Scientist: The target is a NACHT domain-containing protein from Saccharopolyspora shandongensis, possibly just one domain of it. The site spans strands, a helix and neighboring loops.

Target sequence: MLLASSRLATLTGVGGVGKTRLALRVAAHAQRSFPAGVFLAQLADLNDPGLVPQVVAIAAGLRDHSDDPVAALSGYLADKQALLVLDNCEHLCDACGFLISELLQTCPQVRVLTTSRQALRIAGEQVFVVPPLSTVDPDQPMTPDDLEQYEAAKLPLALRCVR

Starting minibinder: NNEFEKFKKSFRKNFRKNFKKFAKKKGRTVSDERIDKFMDVQLKLIDFLFNDDFEGFEKFYKTIDGEELFNNLGITFDEFVEFLAELLASA

The predicted pose of the binder on its target:
Amino acid sequence: MLLASSRLATLTGVGGVGKTRLALRVAAHAQRSFPAGVFLAQLADLNDPGLVPQVVAIAAGLRDHSDDPVAALSGYLADKQALLVLDNCEHLCDACGFLISELLQTCPQVRVLTTSRQALRIAGEQVFVVPPLSTVDPDQPMTPDDLEQYEAAKLPLALRCVR
Amino acid sequence: NNEFEKFKKSFRKNFRKNFKKFAKKKGRTVSDERIDKFMDVQLKLIDFLFNDDFEGFEKFYKTIDGEELFNNLGITFDEFVEFLAELLASA
């Protein structure tokens, strides 16, 4: 109850693997609290903002032949307790913000965790700045292999989706 | 302006409440002063971001020792991960 305003958290900070590593660790710890699943959409290589809903729908496991992936996501998630993790939102902020706002309005048990170099600036967003951490080199980029190796034991294979 | 200042006050109050609940579950008591020191750093960084002052953000960010910041709050980095997970899961 007291955390109802925490339905959307955005991890921000300087560029590097610190935000993504934190988000994946948070998702792994939260997994047991989301019986419908934790779904990861990796947006770093996505250039077309219009494809954000489709990429997220695929990350959630939907077979997308739908003309309206926002409606498909909303319908699928409407009665589910799930966590959506949207990684690297900074170049797609408006599109991510619109999708997230729609899902939070229509799917009361969905929670969203994003990583972004800037805030999405939408209602309900709680922004946490990832401080400098000496245990992770923020200048070293994470490859897809690094992500799988680092998180393979913590996340189901279904959470290693679009990248 | 007044709406952003209200947002910052609400965020500090909610963080203090939620973090105290988390700390109590861990068998710890943490002072409002320590929580507010952590939140002062967070809100200063957030203020730079929302004012599009990226030079100020980067300059201040470079002065922060992240491990020391968590240690002063009385938790490890791994415990902060757990706190965020509980924050998202609670509703």
């Amino acid at each position: 109850m007291l955390l109802a305003s925490s339905r959307l958290a955005t991890l921000t900070g300087v560029g590097g693997v610190g935000k993504t590593r934190l988000a994946l660790r948070v998702a792994a710890h939260a997994q047991r609290s989301f019986p419908a699943g934790v779904f990861l959409a990796q947006l770093a290589d996505l250039n077309d903002p219009g494809l954000v809903p489709q990429v997220v729908a695929i990350a959630a496991g939907l077979r997308d032949h739908s003309d309206d992936p926002v409606a498909a996501l909303s319908g699928y998630l409407a009665d589910k307790q799930a966590l959506l993790v949207l990684d690297n939102c900074e170049h797609l902020c408006d599109a991510c913000g619109f999708l997230i706002s729609e899902l939070l309005q229509t799917c009361p048990q969905v929670r969203v965790l994003t990583t972004s170099r800037q805030a999405l600036r939408i209602a309900g967003e709680q922004v946490f700045v990832v401080p400098p951490l000496s245990t992770v080199d923020p200048d070293q980029p994470m490859t897809p292999d690094d992500l799988e190796q680092y998180e393979a034991a913590k996340l189901p294979l279904a959470l290693r989706c679009v990248r | 302006n007044n709406e952003f200042e209200k947002f910052k006050k609400s965020f500090r109050k909610n963080f203090r409440k939620n973090f105290k609940k988390f700390a109590k579950k861990k068998g710890r008591t943490v002072s409002d002063e320590r929580i507010d020191k952590f939140m002062d750093v967070q809100l200063k960084l957030i203020d730079f971001l929302f004012n599009d002052d990226f030079e100020g953000f980067e300059k201040f960010y470079k002065t922060i020792d992240g491990e020391e910041l968590f240690n002063n709050l009385g938790i490890t980095f791994d415990e902060f991960v757990e706190f965020l997970a509980e924050l998202l899961a609670s509703a």

Colleague: All structures and binding effects here are computed rather than measured.

Scientist: Take the binder mutations L49→F/D65→A. L49 contacts target T12 and hydrogen-bonds to R121 through its backbone, while D65 grazes P132.

Colleague: Predicted binding is reduced. F49 reaches target R117 and Q118 but loses the R121 bond, so the ring may fit poorly. A65 still grazes P132.

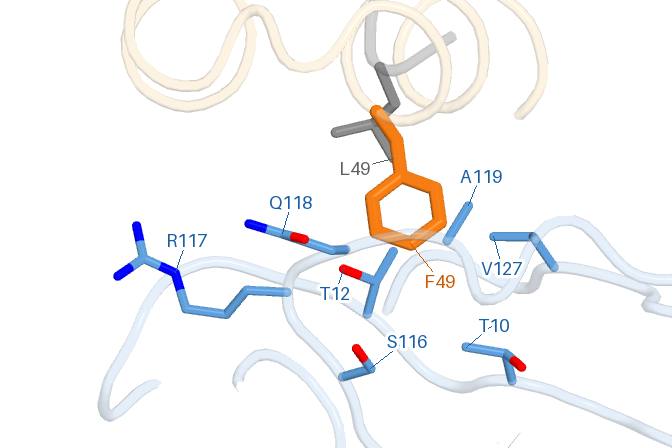
L49→F near target T12, R117 and Q118, with the old side chain gray, the new one orange and target residues blue. The close-ups each come from a single predicted structure, whose polar contacts are dashed; the text goes by what most predictions agree on, which may be fewer bonds.

Scientist: What about D52→Y/A91→I? D52 forms a salt bridge with target R121, and A91 rests against R111.

Colleague: Predicted binding is essentially unchanged. Y52 lies against target R121 and hydrogen-bonds to it, perhaps replacing the charge pair. I91 only brushes R111.

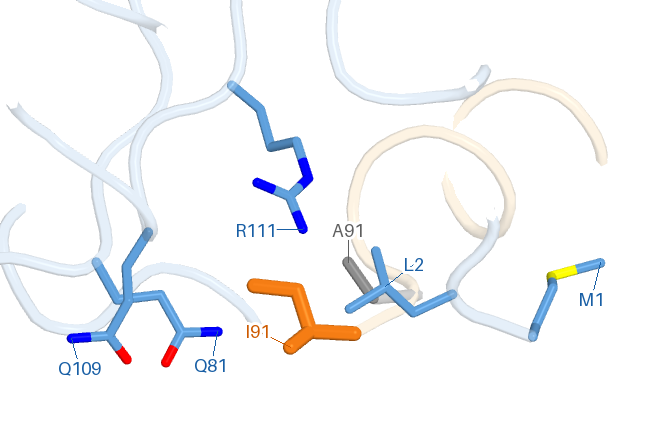
A91→I near target Q81 and R111.

Scientist: And F11→Y/L88→S? F11, in the first helix, meets target F128. L88, in the fifth, touches L113 and makes a backbone bond to R111.

Colleague: Predicted binding is sharply reduced. Y11 shifts to target Q126 and V127, and S88 keeps the backbone bond but loses L113. Lost hydrophobic packing is a plausible cause, though either mutation could be responsible.

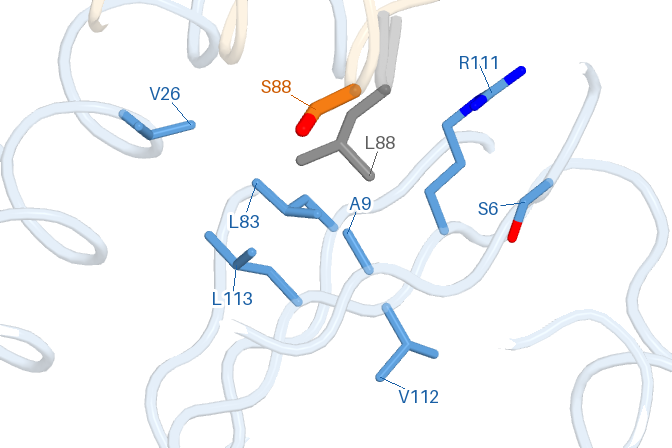
L88→S near target R111 and L113.

Scientist: Next is F54→R/F77→M. F54 has no stable target contact, while F77 sits against target L22, R25 and L133.

Colleague: Predicted binding is improved, making this the current lead. M77 retains target L133, R54 stays off the interface, and binder N14 gains a bond to the target's A4 backbone. Flexible methionine may settle more easily than a ring, but the contacts don't clearly explain the gain.

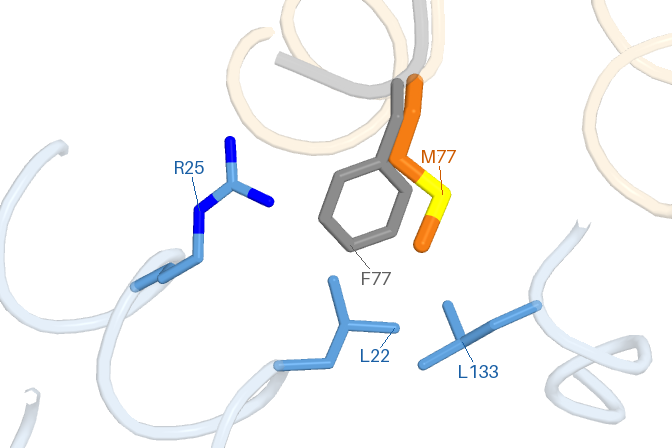
F77→M near target L22, R25 and L133.

Scientist: On that background, F7→Y/L87→F? F7 skims target E125, and L87 touches S6 and F128.

Colleague: This variant has improved predicted binding and becomes the current lead, carrying all four mutations forward. Y7 contacts target L2 and hydrogen-bonds to E125, while F87 lies against S6, A9 and Q126. The added hydroxyl and larger ring may together secure the target's N-terminal segment.

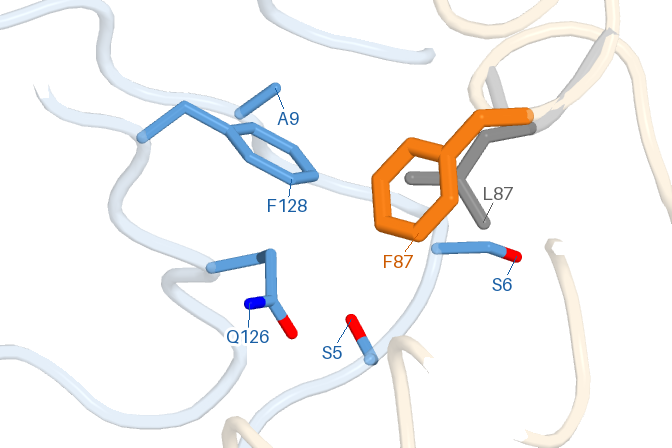
L87→F near target S6, A9 and Q126.

Scientist: Consider F57→W/Y61→V in the third helix. F57 touches target V129. Y61 covers V14, P131 and P132 and bonds to the V130 backbone.

Colleague: The pair gives reduced predicted binding. W57 adds target G13, but V61 loses P131 and the hydrogen bond. Aromatic rings stack well on prolines, so valine is probably too small, though W57 may contribute.

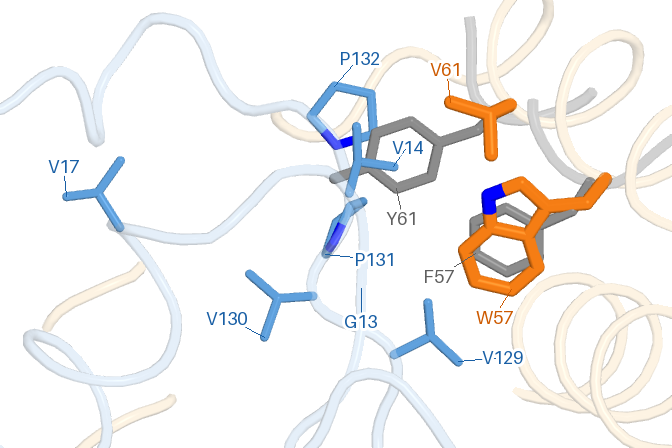
Y61→V/F57→W near target G13, V14 and V129 through P132.

Scientist: How does Q42→M/V81→A fare? Q42, in the second helix, contacts target V129 and bonds to its backbone. V81 meets R25, V26 and H29.

Colleague: Predicted binding stays about level. M42 loses the bond but touches target F128 as well as V129, which may compensate. A81 gives up only H29.

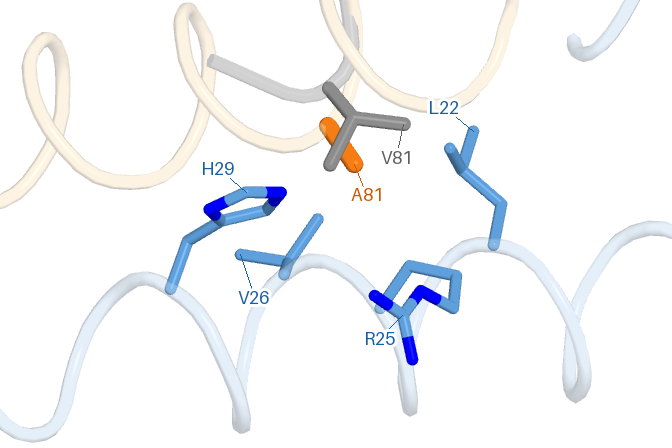
V81→A near target R25, V26 and H29.

Scientist: And K13→A/M77→E? K13 makes no lasting contact, and in the current lead M77 touches target L22 and L133.

Colleague: There is no real change in predicted binding. A13 remains uninvolved. E77 forms a salt bridge with target R25 and hydrogen bonds with S134, gains perhaps offset by losing L22 and shedding water from the charge.

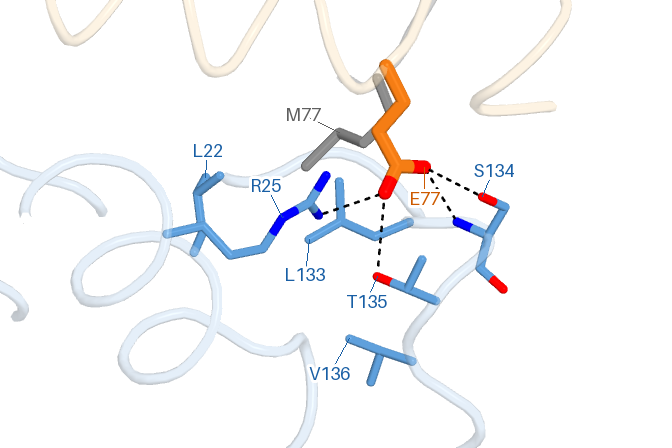
M77→E near target L22, R25, L133 and S134.

Scientist: What of L69→V/V81→A? L69, in the fourth helix, rests on target P131, and V81 on R25, V26 and H29.

Colleague: Predicted binding is effectively unchanged. V69 still reaches target P131, and A81 again drops H29. Both positions seem to accept smaller nonpolar side chains.

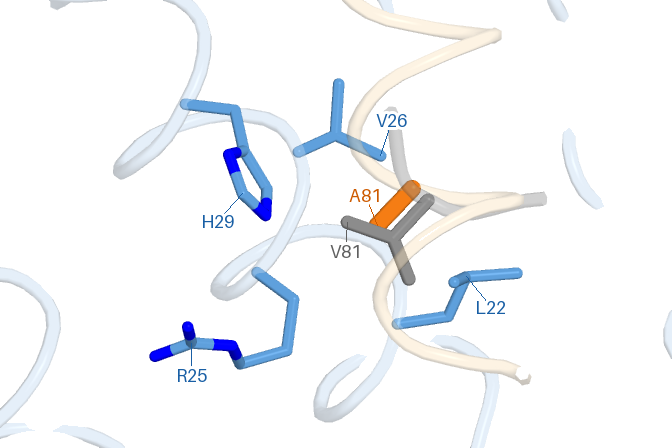
V81→A beside target L22, R25, V26 and H29.

Scientist: Take N18→H/F50→N. N18 grazes target S6. F50 lies against A119 and R121, with a backbone bond to R121.

Colleague: Predicted binding holds steady. H18 remains marginal, and N50 trades packing for a hydrogen bond to target R121. Binder F4 now contacts that arginine, possibly making up for the ring.

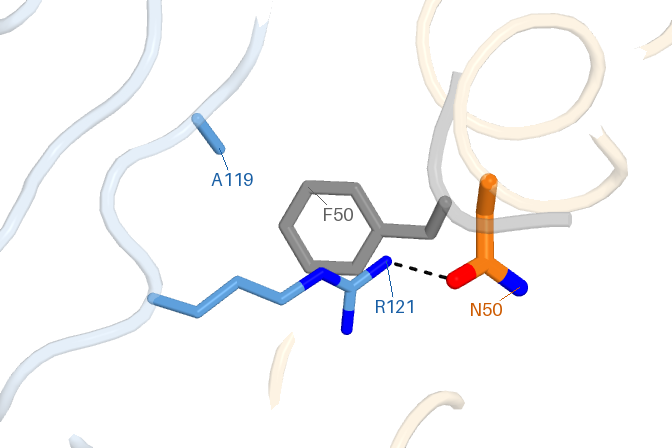
F50→N near target A119 and R121.

Scientist: What happens with I64→S/A85→G? I64, in a loop, touches target P132, and A85 meets H29 and A30.

Colleague: They leave predicted binding about the same. S64 loses steady contact and G85 only skims the target helix, suggesting that the original contacts contribute little.

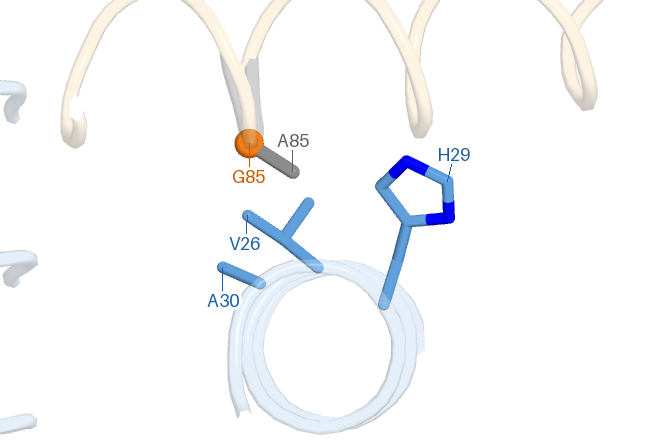
A85→G near target V26, H29 and A30.

Scientist: And L84→M/A89→W? L84 sits against target V26 and F128, and A89 against F34.

Colleague: Here predicted binding is reduced. M84 keeps the same partners, while W89 spreads across target V26, A30, F34, L83 and R111. Tryptophan may crowd the site, or methionine may fit less snugly than leucine. More contact need not mean a better fit.

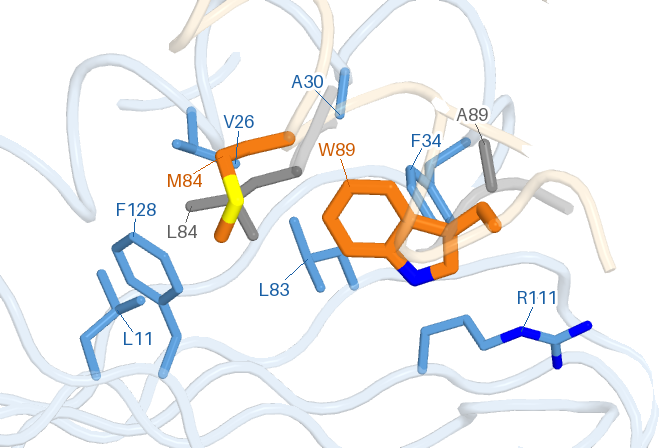
A89→W/L84→M near target V26, A30, F34, L83, R111 and F128.

Scientist: Now Q42→W/L88→Q. Q42 bonds to the target's V129 backbone, and L88 contacts L113 and R111.

Colleague: Predicted binding is greatly reduced. W42 bonds to the target's V127 backbone instead and touches F128 and V129. Q88 bonds to the R7 and V112 backbones but loses L113. As with serine, a polar group at 88 may suit this hydrophobic spot poorly, although the bulk of W42 is also suspect.

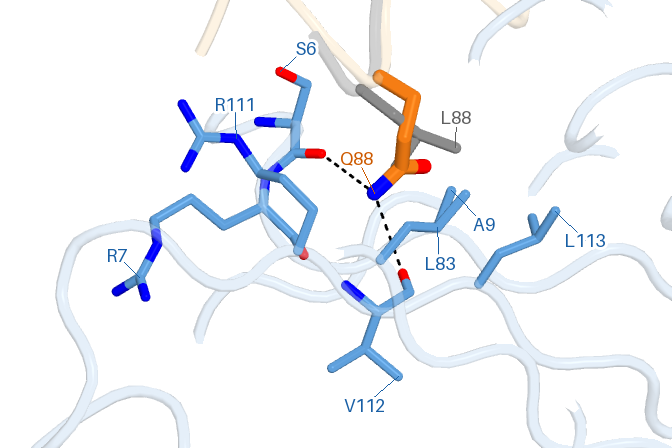
L88→Q near target R7, R111, V112 and L113.

Scientist: What about Y61→W/S90→W? Y61 contacts target V14 and V130 through P132, and S90 makes a backbone bond to R111.

Colleague: Little changes in predicted binding. W61 preserves the tyrosine's contacts, including the hydrogen bond, and adds target V17, consistent with a preference for aromatics here. W90 merely grazes R111.

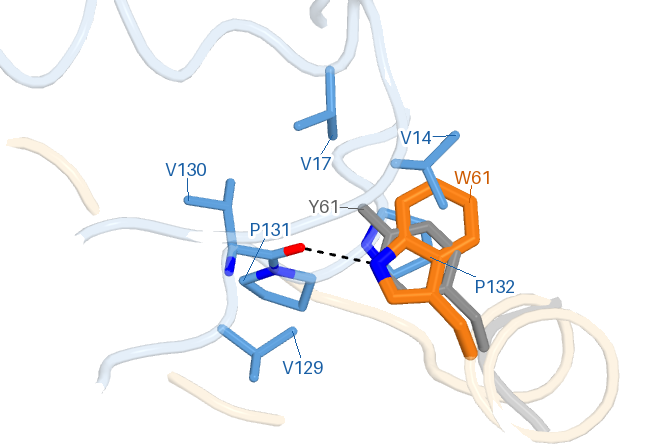
Y61→W near target V14, V17 and V130 through P132.

Scientist: Consider Q42→Y/F87→L. Q42 engages target V129, and F87 lies against S6, A9 and Q126.

Colleague: Predicted binding is reduced by a wide margin. Y42 hydrogen-bonds along the target backbone from V127 to V129, while L87 shifts to L3 and F128. Since methionine is tolerated at 42, a rigid ring may disturb the fit, but the reversion at 87 could share the blame.

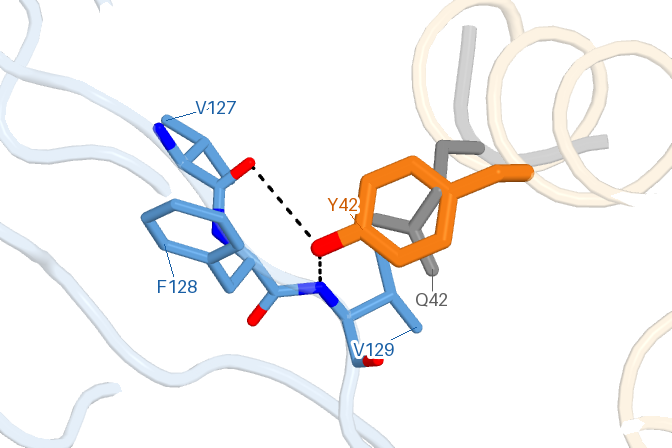
Q42→Y near target V127, F128 and V129.

Scientist: And K6→Y/F57→Y? K6 brushes target M1, and F57 rests on V129.

Colleague: Predicted binding is practically unchanged. Y6 has no stable contact, and Y57 keeps target V129, so the extra hydroxyl appears to be accommodated.

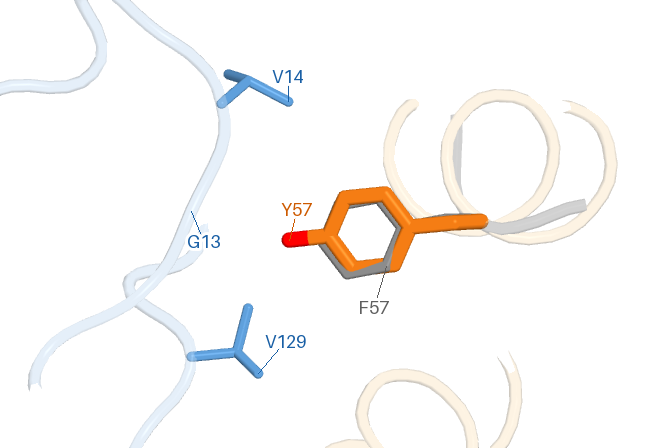
F57→Y near target G13, V14 and V129.

Scientist: How about I46→K/F87→L? I46, in the second helix, touches target V127, and F87 meets S6, A9 and Q126.

Colleague: The result is reduced predicted binding. K46 keeps target V127 and bonds to its backbone, but puts a charge beside a nonpolar side chain. L87 again loses A9 and Q126. Both reversions point toward phenylalanine at 87, though neither isolates it.

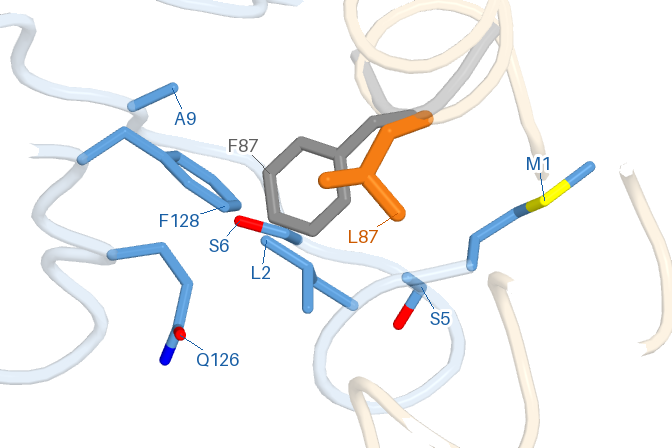
F87→L near target L2, S6, A9, Q126 and F128.

Scientist: Which design is best overall?

Colleague: The one carrying F7→Y/F54→R/F77→M/L87→F, with improved predicted binding over the start and a confidently modelled interface: NNEFEKYKKSFRKNFRKNFKKFAKKKGRTVSDERIDKFMDVQLKLIDFLFNDDREGFEKFYKTIDGEELFNNLGITMDEFVEFLAEFLASA

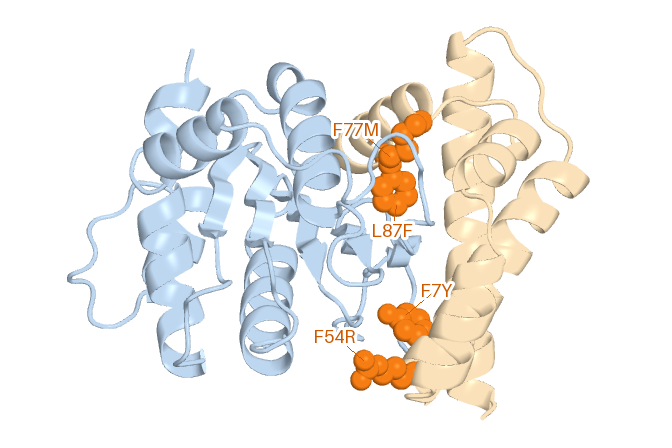
The final complex, with the target pale blue, the binder pale orange and side chains that differ from the start as orange spheres.

Scientist: So what does this target want from a binder?

Colleague: The predictions favor hydrophobic coverage of the target's V127 to V129 strand, supplied by binder F11, F15, L45, I46, F57, F80, F83 and L84. They also favor an aromatic at 61 over the target's prolines, leucine at 88 against target L113, and Y7 with F87 by the target's N-terminal segment. Flexible side chains suit binder positions 42, glutamine or methionine, and 77, methionine or glutamate. Binder D78 pairs with target R25 but is never varied, while positions 50, 64, 69, 81 and 85 tolerate smaller residues.

Because mutations come in pairs, individual blame is uncertain. Still, the predictions argue against large rings at binder positions 42, 49 and 89, polar residues at 88, lysine at 46, and shrinking 61 or 87, even where a replacement brings new contacts or hydrogen bonds.